Side-chain preferences of an antibody Fv against an AsnC/Lrp ligand-binding domain

An aspartate on a helix of the target, its charge set directly beside a hydrophobic leucine, is the most distinctive residue of this site. The target is a bacterial transcription regulator AsnC/Lrp ligand binding domain-containing protein, and the site extends from that helical surface to a nearby strand. The binder is an antibody Fv, numbered sequentially along each chain. All structures, and all judgments of how a swap affects binding, are computed rather than measured.

Target sequence: MATRAYILIEAAVGKAKPVAEGVANMTFPNARVVSVDAVTGPYDAIALLEGDDLDRVGTAITDGIQQVDGVQRTTTCLVVKLG

Starting design: VH: EVQLVESGGGLVQPGGSLRLSCAASGYTISNSYMNWVRQAPGKGLEWVGEIKNKEKSYTTHYAESVKGRFTISRDDSKNSLYLQMNSLKTEDTAVYYCARILSLQVGDEIIKLGLDPWGQGTTVTVSS VL: DIVMTQTPLSLSVTPGQPASISCKSSQSLLGSYGFTNLNWVLQKPGQSPQRLIYEASHRFSGVPDRFSGSGSGTDFTLKISRVEAEDVGVYYCMQNVGLITFGQGTKLEIK

Predicted complex (target, then binder):
Amino acid sequence: MATRAYILIEAAVGKAKPVAEGVANMTFPNARVVSVDAVTGPYDAIALLEGDDLDRVGTAITDGIQQVDGVQRTTTCLVVKLG
Amino acid sequence: EVQLVESGGGLVQPGGSLRLSCAASGYTISNSYMNWVRQAPGKGLEWVGEIKNKEKSYTTHYAESVKGRFTISRDDSKNSLYLQMNSLKTEDTAVYYCARILSLQVGDEIIKLGLDPWGQGTTVTVSS
Amino acid sequence: DIVMTQTPLSLSVTPGQPASISCKSSQSLLGSYGFTNLNWVLQKPGQSPQRLIYEASHRFSGVPDRFSGSGSGTDFTLKISRVEAEDVGVYYCMQNVGLITFGQGTKLEIK
Repeated sequence: MATRAYILIEAAVGKAKPVAEGVANMTFPNARVVSVDAVTGPYDAIALLEGDDLDRVGTAITDGIQQVDGVQRTTTCLVVKLG
Repeated sequence: EVQLVESGGGLVQPGGSLRLSCAASGYTISNSYMNWVRQAPGKGLEWVGEIKNKEKSYTTHYAESVKGRFTISRDDSKNSLYLQMNSLKTEDTAVYYCARILSLQVGDEIIKLGLDPWGQGTTVTVSS
Repeated sequence: DIVMTQTPLSLSVTPGQPASISCKSSQSLLGSYGFTNLNWVLQKPGQSPQRLIYEASHRFSGVPDRFSGSGSGTDFTLKISRVEAEDVGVYYCMQNVGLITFGQGTKLEIK
């Protein structure tokens, strides 16, 4: 797995738990949800995705996470290696 | 399965108007930037324009060849993209494709992975 | 606008032999976070365009591994290690650093 990203999720009011549960149960070709947590602060859930390539991560977000009922917006933080 | 399907093409005289539609299924277009691309008979691909999402105030940009004559709009509640073509010229004869830009929002920036998917195309013929 | 120039515009290849297509941009395609905004797109005869390569060298899902992309900055290459009959079509490079522009296309034929 070459690409990792944290997905910051904004959910509809009262939807943080069902969104986190929905995301946790998702499966994708060549990508996976490593973890997802409902959180406090300006976002409602944070997921960690791992995929073979950036295209796989992008597809999982666009065609997967963003389609979960209650998800309003997502922001992606790509994991970088600091030398 | 994510699909884009264009419709509304046809035969029109120079100076006429035509409205194309692009219906999306299998995903909700509301967060995506959407594009129109055309291909004249026997010619290469030519970008026509884009429309951004609600966060970017649905801002549009156009190729110089169509600016002022074509208007892109969208209706996120109908999961649809539109191209209004006015003052049509014979040079506008082409197959018109809609396409989504697959992208990631990273901080204040957007990383664009490419056009995916493309629709099947709809044919516009402008002739006397 | 960023001008994309492809060479050759036509290529005739014996099945099983390699093919190589060049794309040059009028300015650097390096974007945010080191992402190179160069795509390759294939249009097979009678079909809609389809995705092939993103970020100059990364295959989209489902693209056979005989396709490879390389290059950086302003000079890019698409290679097919062993051309098959199904690879016939027109190959376009595309950029989206600014407003989208395409190369002129390279028609690949089997001889």

Initially, the light chain covers this aspartate, target Asp55, and its neighbours Leu54 and Arg56. The heavy-chain CDR-H3 loop spans helix and strand, while CDR-H1 meets target Thr62 and Gln67. Each variant makes one swap in the working design, the best so far, and is compared with it.

(1) Light-chain Y54M, in the framework, has an unfavorable predicted effect on binding. The tyrosine lies against target Leu54 and Asp55 and hydrogen-bonds to their backbone. Methionine has neither ring nor hydroxyl, which may explain the decline, but the variant cannot be placed reliably enough to describe its contacts. Tyrosine stays.

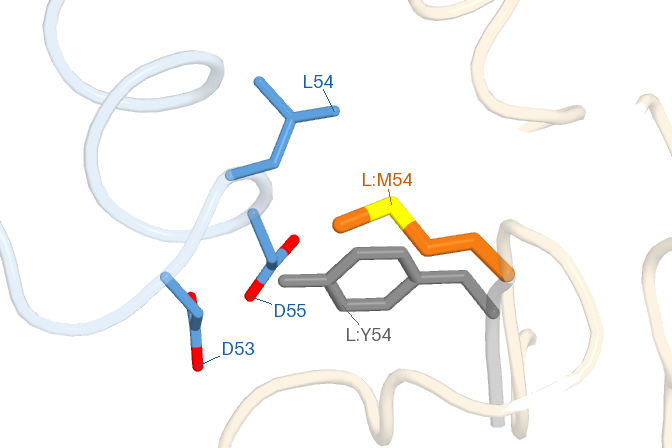
Light-chain Y54M is shown near target Asp53, Leu54 and Asp55, with the old side chain gray, the new one orange and the target's residues blue. In every panel, a dashed line is a polar contact in that particular model; a bond that most other predictions lack is treated as absent in the text.

(2) The expected effect of heavy-chain R100W, in CDR-H3, is much weaker binding. The arginine forms a salt bridge with target Asp63 that a bulky, neutral indole cannot reproduce. Lost charge pairing is a plausible cause, although the geometry of the new complex is uncertain. Arginine is kept.

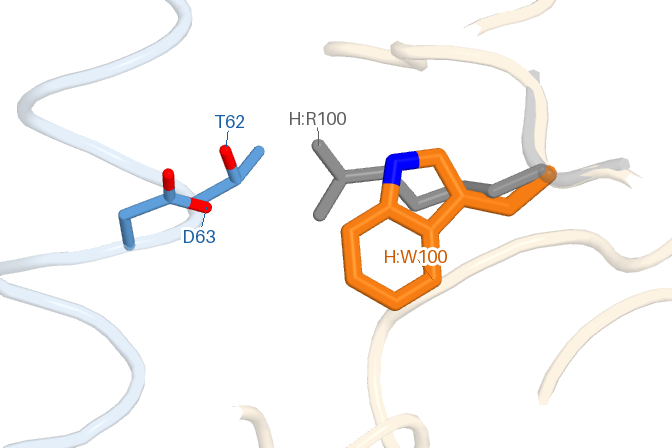
Heavy-chain R100W is shown beside target Thr62 and Asp63.

(3) With heavy-chain S30R, in CDR-H1, the variant is predicted to outperform the working design. Serine makes no lasting contact, whereas arginine hydrogen-bonds to the backbone of target Gln66 and Val71. Heavy-chain Glu55 also settles against target Arg73. A larger side chain may help by reaching surface that serine cannot, and the swap is carried forward.

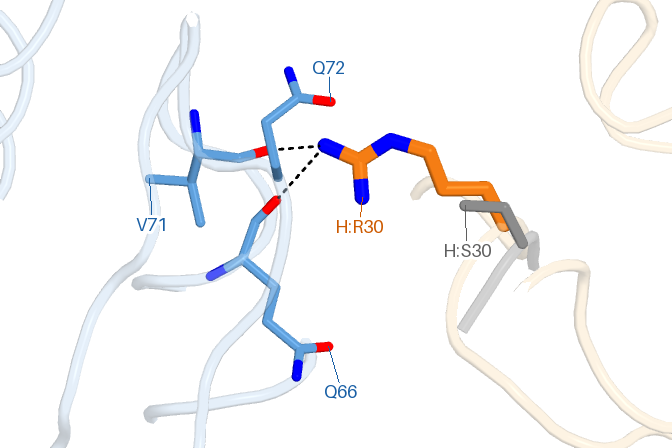
Heavy-chain S30R is shown with target Gln66, Val71 and Gln72.

(4) The light-chain S61N variant, altered in CDR-L2, is modelled to bind the target worse. Like serine, asparagine hydrogen-bonds through its backbone to target Asp55 and rests against target Arg56. Light-chain Arg51 even loses its potentially repulsive approach to that arginine. These contacts do not explain the decline, and serine remains.

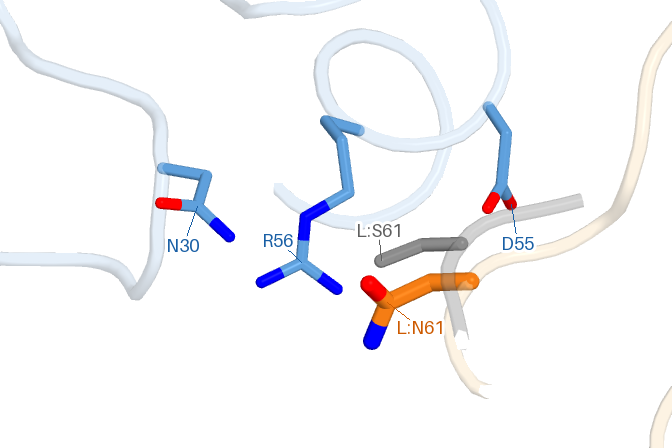
Light-chain S61N is shown with target Asn30, Asp55 and Arg56.

(5) The computed verdict on heavy-chain L102P, in CDR-H3, is a large loss of binding. Leucine only grazes target Asp55, Gly58, Thr59 and Thr62, while proline sits against Thr62. Other loop residues gain contacts, but heavy-chain Val2, Tyr27 and Leu104 lose theirs with target Asp63, Thr62 and Leu54, respectively. Proline's constrained backbone may distort the loop's fit, and leucine stays.

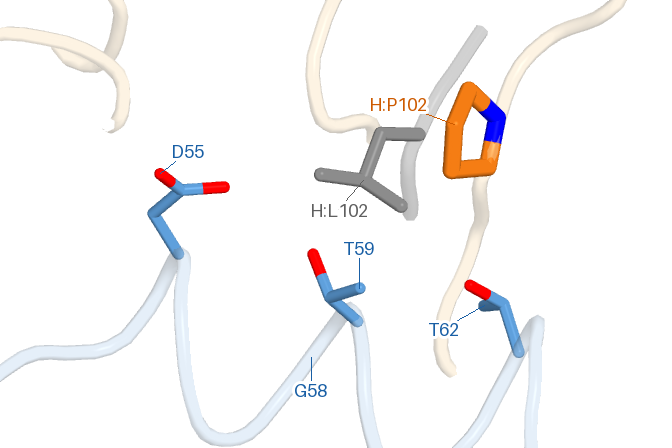
Heavy-chain L102P is shown with target Asp55, Gly58, Thr59 and Thr62.

(6) Heavy-chain N31F, in CDR-H1, can be called a predicted winner for binding. Asparagine merely brushes target Gln66 and Gln72, whereas phenylalanine lies against both and against target Val71. Its broad ring probably suits the valine and the nonpolar stems of the glutamines. The swap joins S30R in the working design.

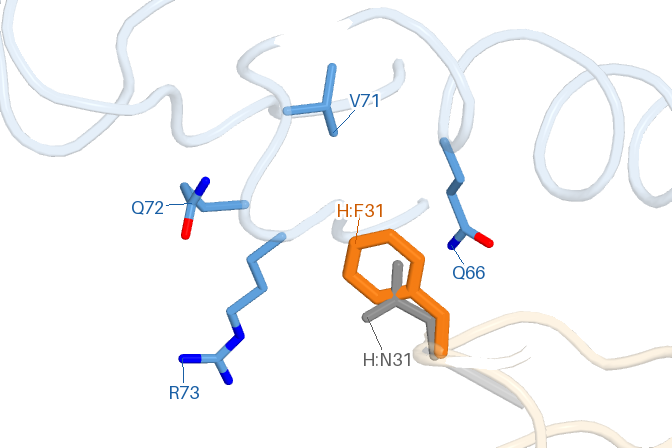
Heavy-chain N31F is shown with target Gln66, Val71, Gln72 and Arg73.

(7) For heavy-chain Y27H, also in CDR-H1, the computed effect on binding is unfavorable. Tyrosine spans target Thr62 and Gln67, but histidine reaches only Gln67. Heavy-chain Thr28 also trades a hydrogen bond to that glutamine for simple packing. The smaller ring seems unable to bridge this stretch of helix, and tyrosine is retained.

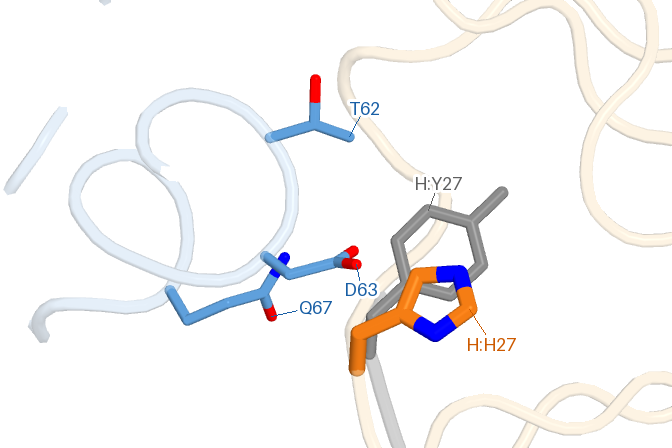
Heavy-chain Y27H is shown with target Thr62, Asp63 and Gln67.

(8) Heavy-chain S32A, in CDR-H1, is expected to make binding much weaker. Serine has only a glancing contact with target Thr62, and alanine has no persistent one. Yet heavy-chain Tyr27 and Arg100 both lose their packing against that threonine, and heavy-chain Thr28 loses a hydrogen bond to target Gln67. The serine hydroxyl may therefore organize its neighbours, and it stays.

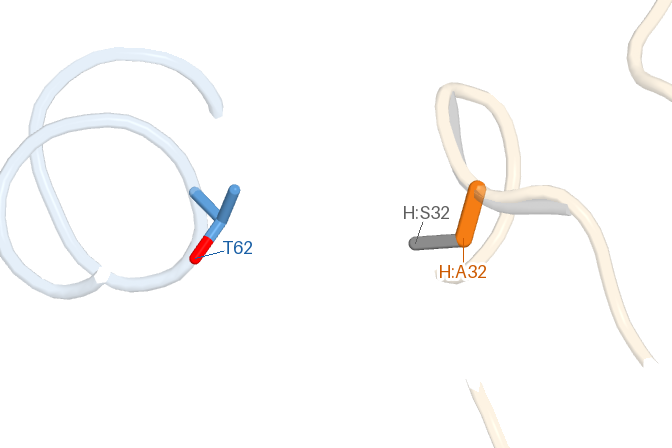
Heavy-chain S32A is shown beside target Thr62.

(9) With heavy-chain R30F, the variant roughly matches the working design in predicted binding. Arginine's hydrogen bond to the backbone of target Val71 gives way to a faint contact with target Gln72, and heavy-chain Thr28 loses a hydrogen bond to target Gln67. Neither bond appears indispensable, and side-chain size may matter more here than charge. Arginine remains.

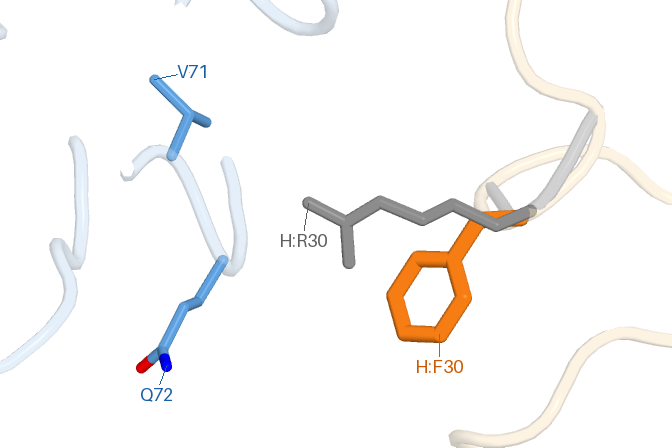
Heavy-chain R30F is shown with target Val71 and Gln72.

(10) The heavy-chain I111F variant, altered in CDR-H3, is predicted to bind worse. Isoleucine scarcely reaches target Leu78, whereas phenylalanine rests against it, and heavy-chain Leu104 gains contact with target Ile61. The added hydrophobic packing looks suitable, so the contacts leave this result unexplained. Isoleucine is kept.

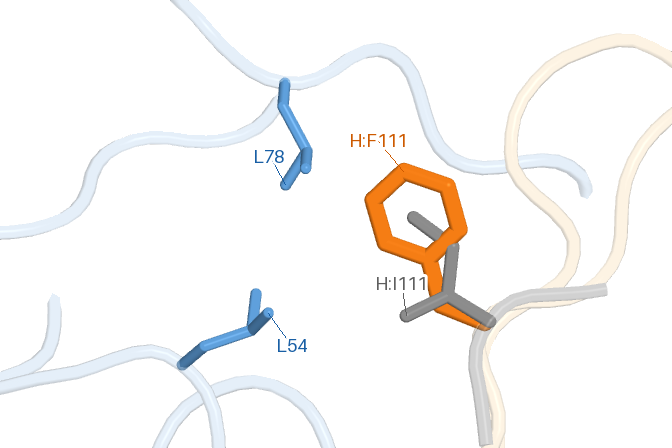
Heavy-chain I111F is shown with target Leu54 and Leu78.

(11) The prediction for light-chain Y54L is a large loss of binding. Leucine still touches target Asp55, but gives up tyrosine's hydrogen bonds and its contact with target Leu54. Light-chain Ser61 also disengages from target Asp55 and Arg56. Light-chain Arg51 gains a salt bridge to target Asp55, and heavy-chain Val106 meets target Leu78, apparently without compensating. Tyrosine stays.

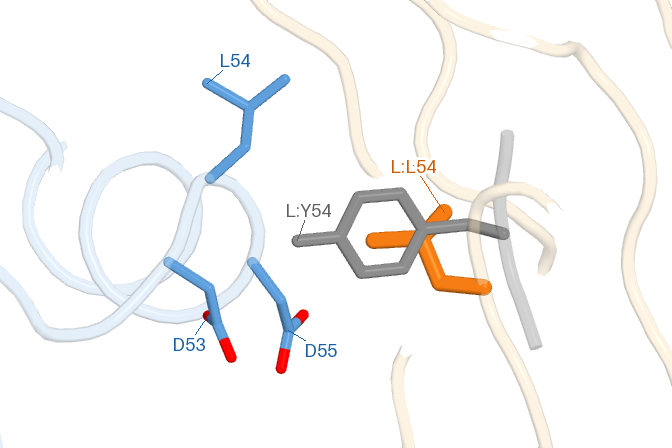
Light-chain Y54L is shown with target Asp53, Leu54 and Asp55.

(12) Light-chain Y54W counts as a loser for modelled binding. Tryptophan covers target Asp53, Leu54 and Asp55, and heavy-chain Leu104 reaches target Ile61, but tyrosine's hydrogen bonds disappear. Together with the methionine and leucine variants, this suggests that packing alone cannot replace a ring bearing a well-placed hydroxyl. The working design is unchanged.

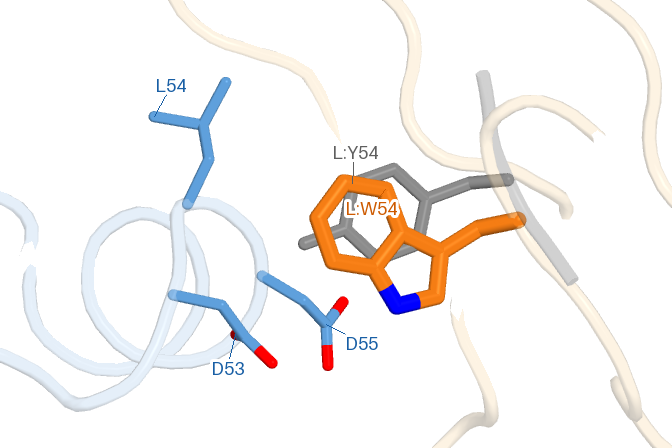
Light-chain Y54W is shown with target Asp53, Leu54 and Asp55.

(13) Heavy-chain F31P has a strongly unfavorable predicted effect on binding. Proline keeps phenylalanine's contact with target Gln66 but not those with Val71 and Gln72, and heavy-chain Tyr27 and Arg100 no longer lie against target Thr62. Lost coverage and a constrained CDR-H1 probably outweigh the contacts gained elsewhere with target Ile61 and Asp55. Phenylalanine is retained.

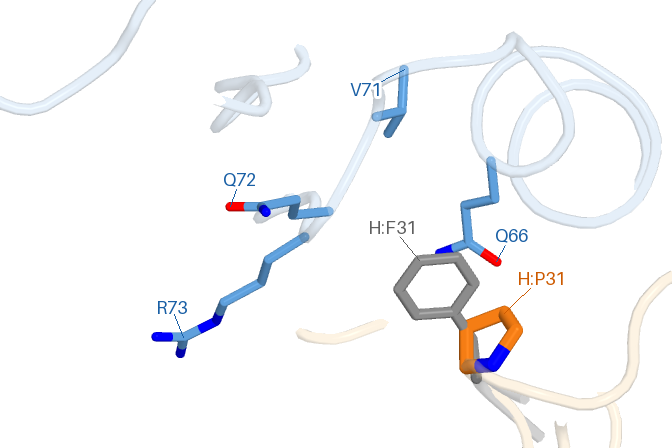
Heavy-chain F31P is shown with target Gln66, Val71, Gln72 and Arg73.

(14) With heavy-chain L104R, in CDR-H3, binding is expected to become far weaker. Leucine occupies a nonpolar patch formed by target Leu54 and Gly58. The variant yields no dependable structure, but burying a long, charged side chain there would plausibly be costly. Leucine stays.

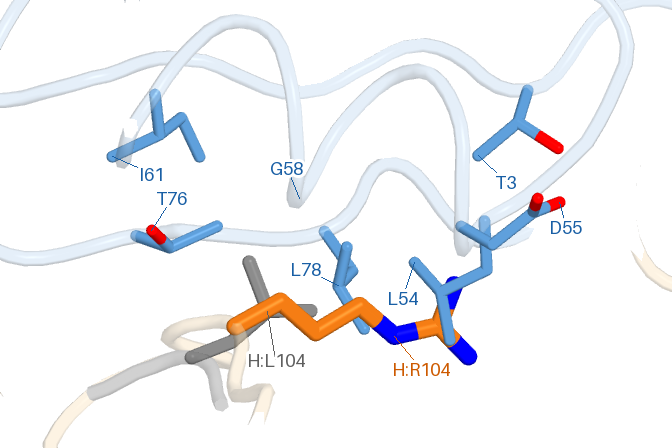
Heavy-chain L104R, laid onto the earlier design's pose, is shown with target residues including Leu54, Gly58, Ile61 and Leu78.

(15) Light-chain F35Y, in CDR-L1, leaves the variant about level with the working design in computed binding. Phenylalanine leans on target Leu54, while the more polar tyrosine holds no consistent contact. That interaction seems to contribute little, and the swap is not adopted.

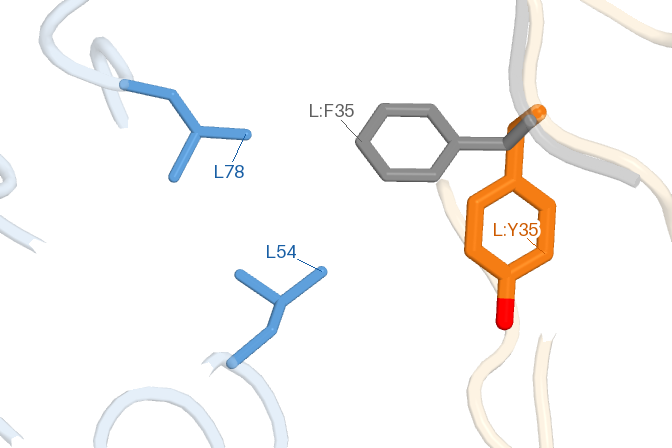
Light-chain F35Y is shown with target Leu54 and Leu78.

(16) The light-chain F60L variant, altered in CDR-L2, is predicted to bind the target better. Phenylalanine presses against target Asp55, whereas leucine only skims it, and light-chain Arg51 now forms a salt bridge with that aspartate. Light-chain Ser61 loses its contacts with target Asp55 and Arg56, and heavy-chain Arg100 its packing with target Thr62. The smaller side chain may leave room for the charge pair, although the same bridge also appears in poorer variants. The swap is carried forward.

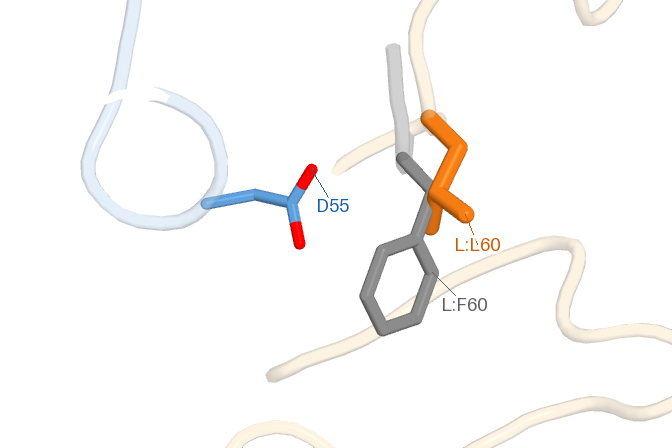
Light-chain F60L is shown beside target Asp55.

(17) The modelled outcome of heavy-chain L102Y is a large loss of binding. Leucine rests on target Thr62; tyrosine does too, while also touching target Gly58 and hydrogen-bonding to target Asp55 and Thr59. CDR-H3 gains contacts along the target strand, but heavy-chain Tyr27 leaves target Thr62, as it does with L102P. The contacts do not readily explain so large a decline, though both swaps may disturb the fit around the helix. Leucine remains.

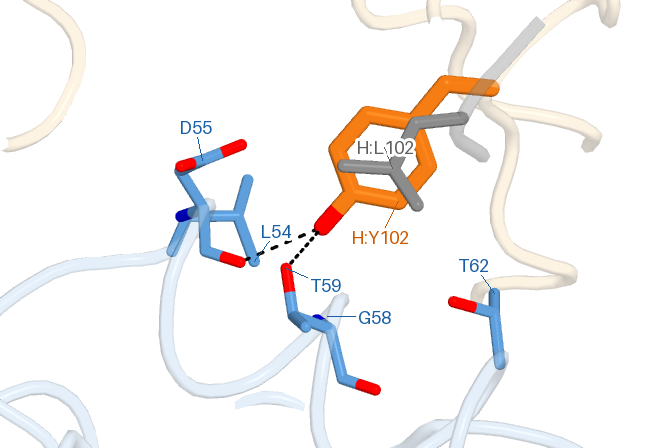
Heavy-chain L102Y is shown with target Leu54, Asp55, Gly58, Thr59 and Thr62.

The best design overall is variant 16, which combines heavy-chain S30R and N31F with light-chain F60L. It is predicted to bind far better than the starting design, and its interface is modelled with confidence.

Final design: VH: EVQLVESGGGLVQPGGSLRLSCAASGYTIRFSYMNWVRQAPGKGLEWVGEIKNKEKSYTTHYAESVKGRFTISRDDSKNSLYLQMNSLKTEDTAVYYCARILSLQVGDEIIKLGLDPWGQGTTVTVSS VL: DIVMTQTPLSLSVTPGQPASISCKSSQSLLGSYGFTNLNWVLQKPGQSPQRLIYEASHRLSGVPDRFSGSGSGTDFTLKISRVEAEDVGVYYCMQNVGLITFGQGTKLEIK

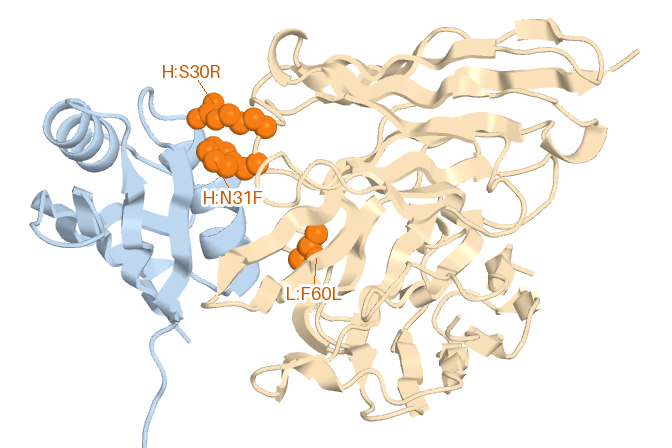
The whole final complex is shown with the target pale blue, the binder pale orange and the side chains that differ from the start as orange spheres.

Around target Leu54 and Asp55, the predictions favor tyrosine at light-chain position 54, supplying both packing and hydrogen bonds to the target backbone. Nearby, they prefer leucine to phenylalanine at light-chain position 60, with light-chain Arg51 pairing with the aspartate. Along the helix, they favor nonpolar heavy-chain Leu102 and Leu104, positively charged heavy-chain Arg100 opposite target Asp63, and heavy-chain Tyr27 across target Thr62 and Gln67.

Toward the strand, the preference is for an aromatic ring at heavy-chain position 31 and a large side chain at position 30, where arginine and phenylalanine fare similarly. Heavy-chain Gln105 pairs backbones with target Thr76, and heavy-chain Glu55 forms a salt bridge with target Arg73, though no variant tests either position.

The predictions disfavor proline at heavy-chain positions 31 and 102, aromatic bulk at 100, 102 and 111, and arginine at 104. They also favor keeping the small hydroxyl side chains of heavy-chain Ser32 and light-chain Ser61. Added contacts alone do not ensure better predicted binding against this target, and a residue that hardly meets it may still support those that do.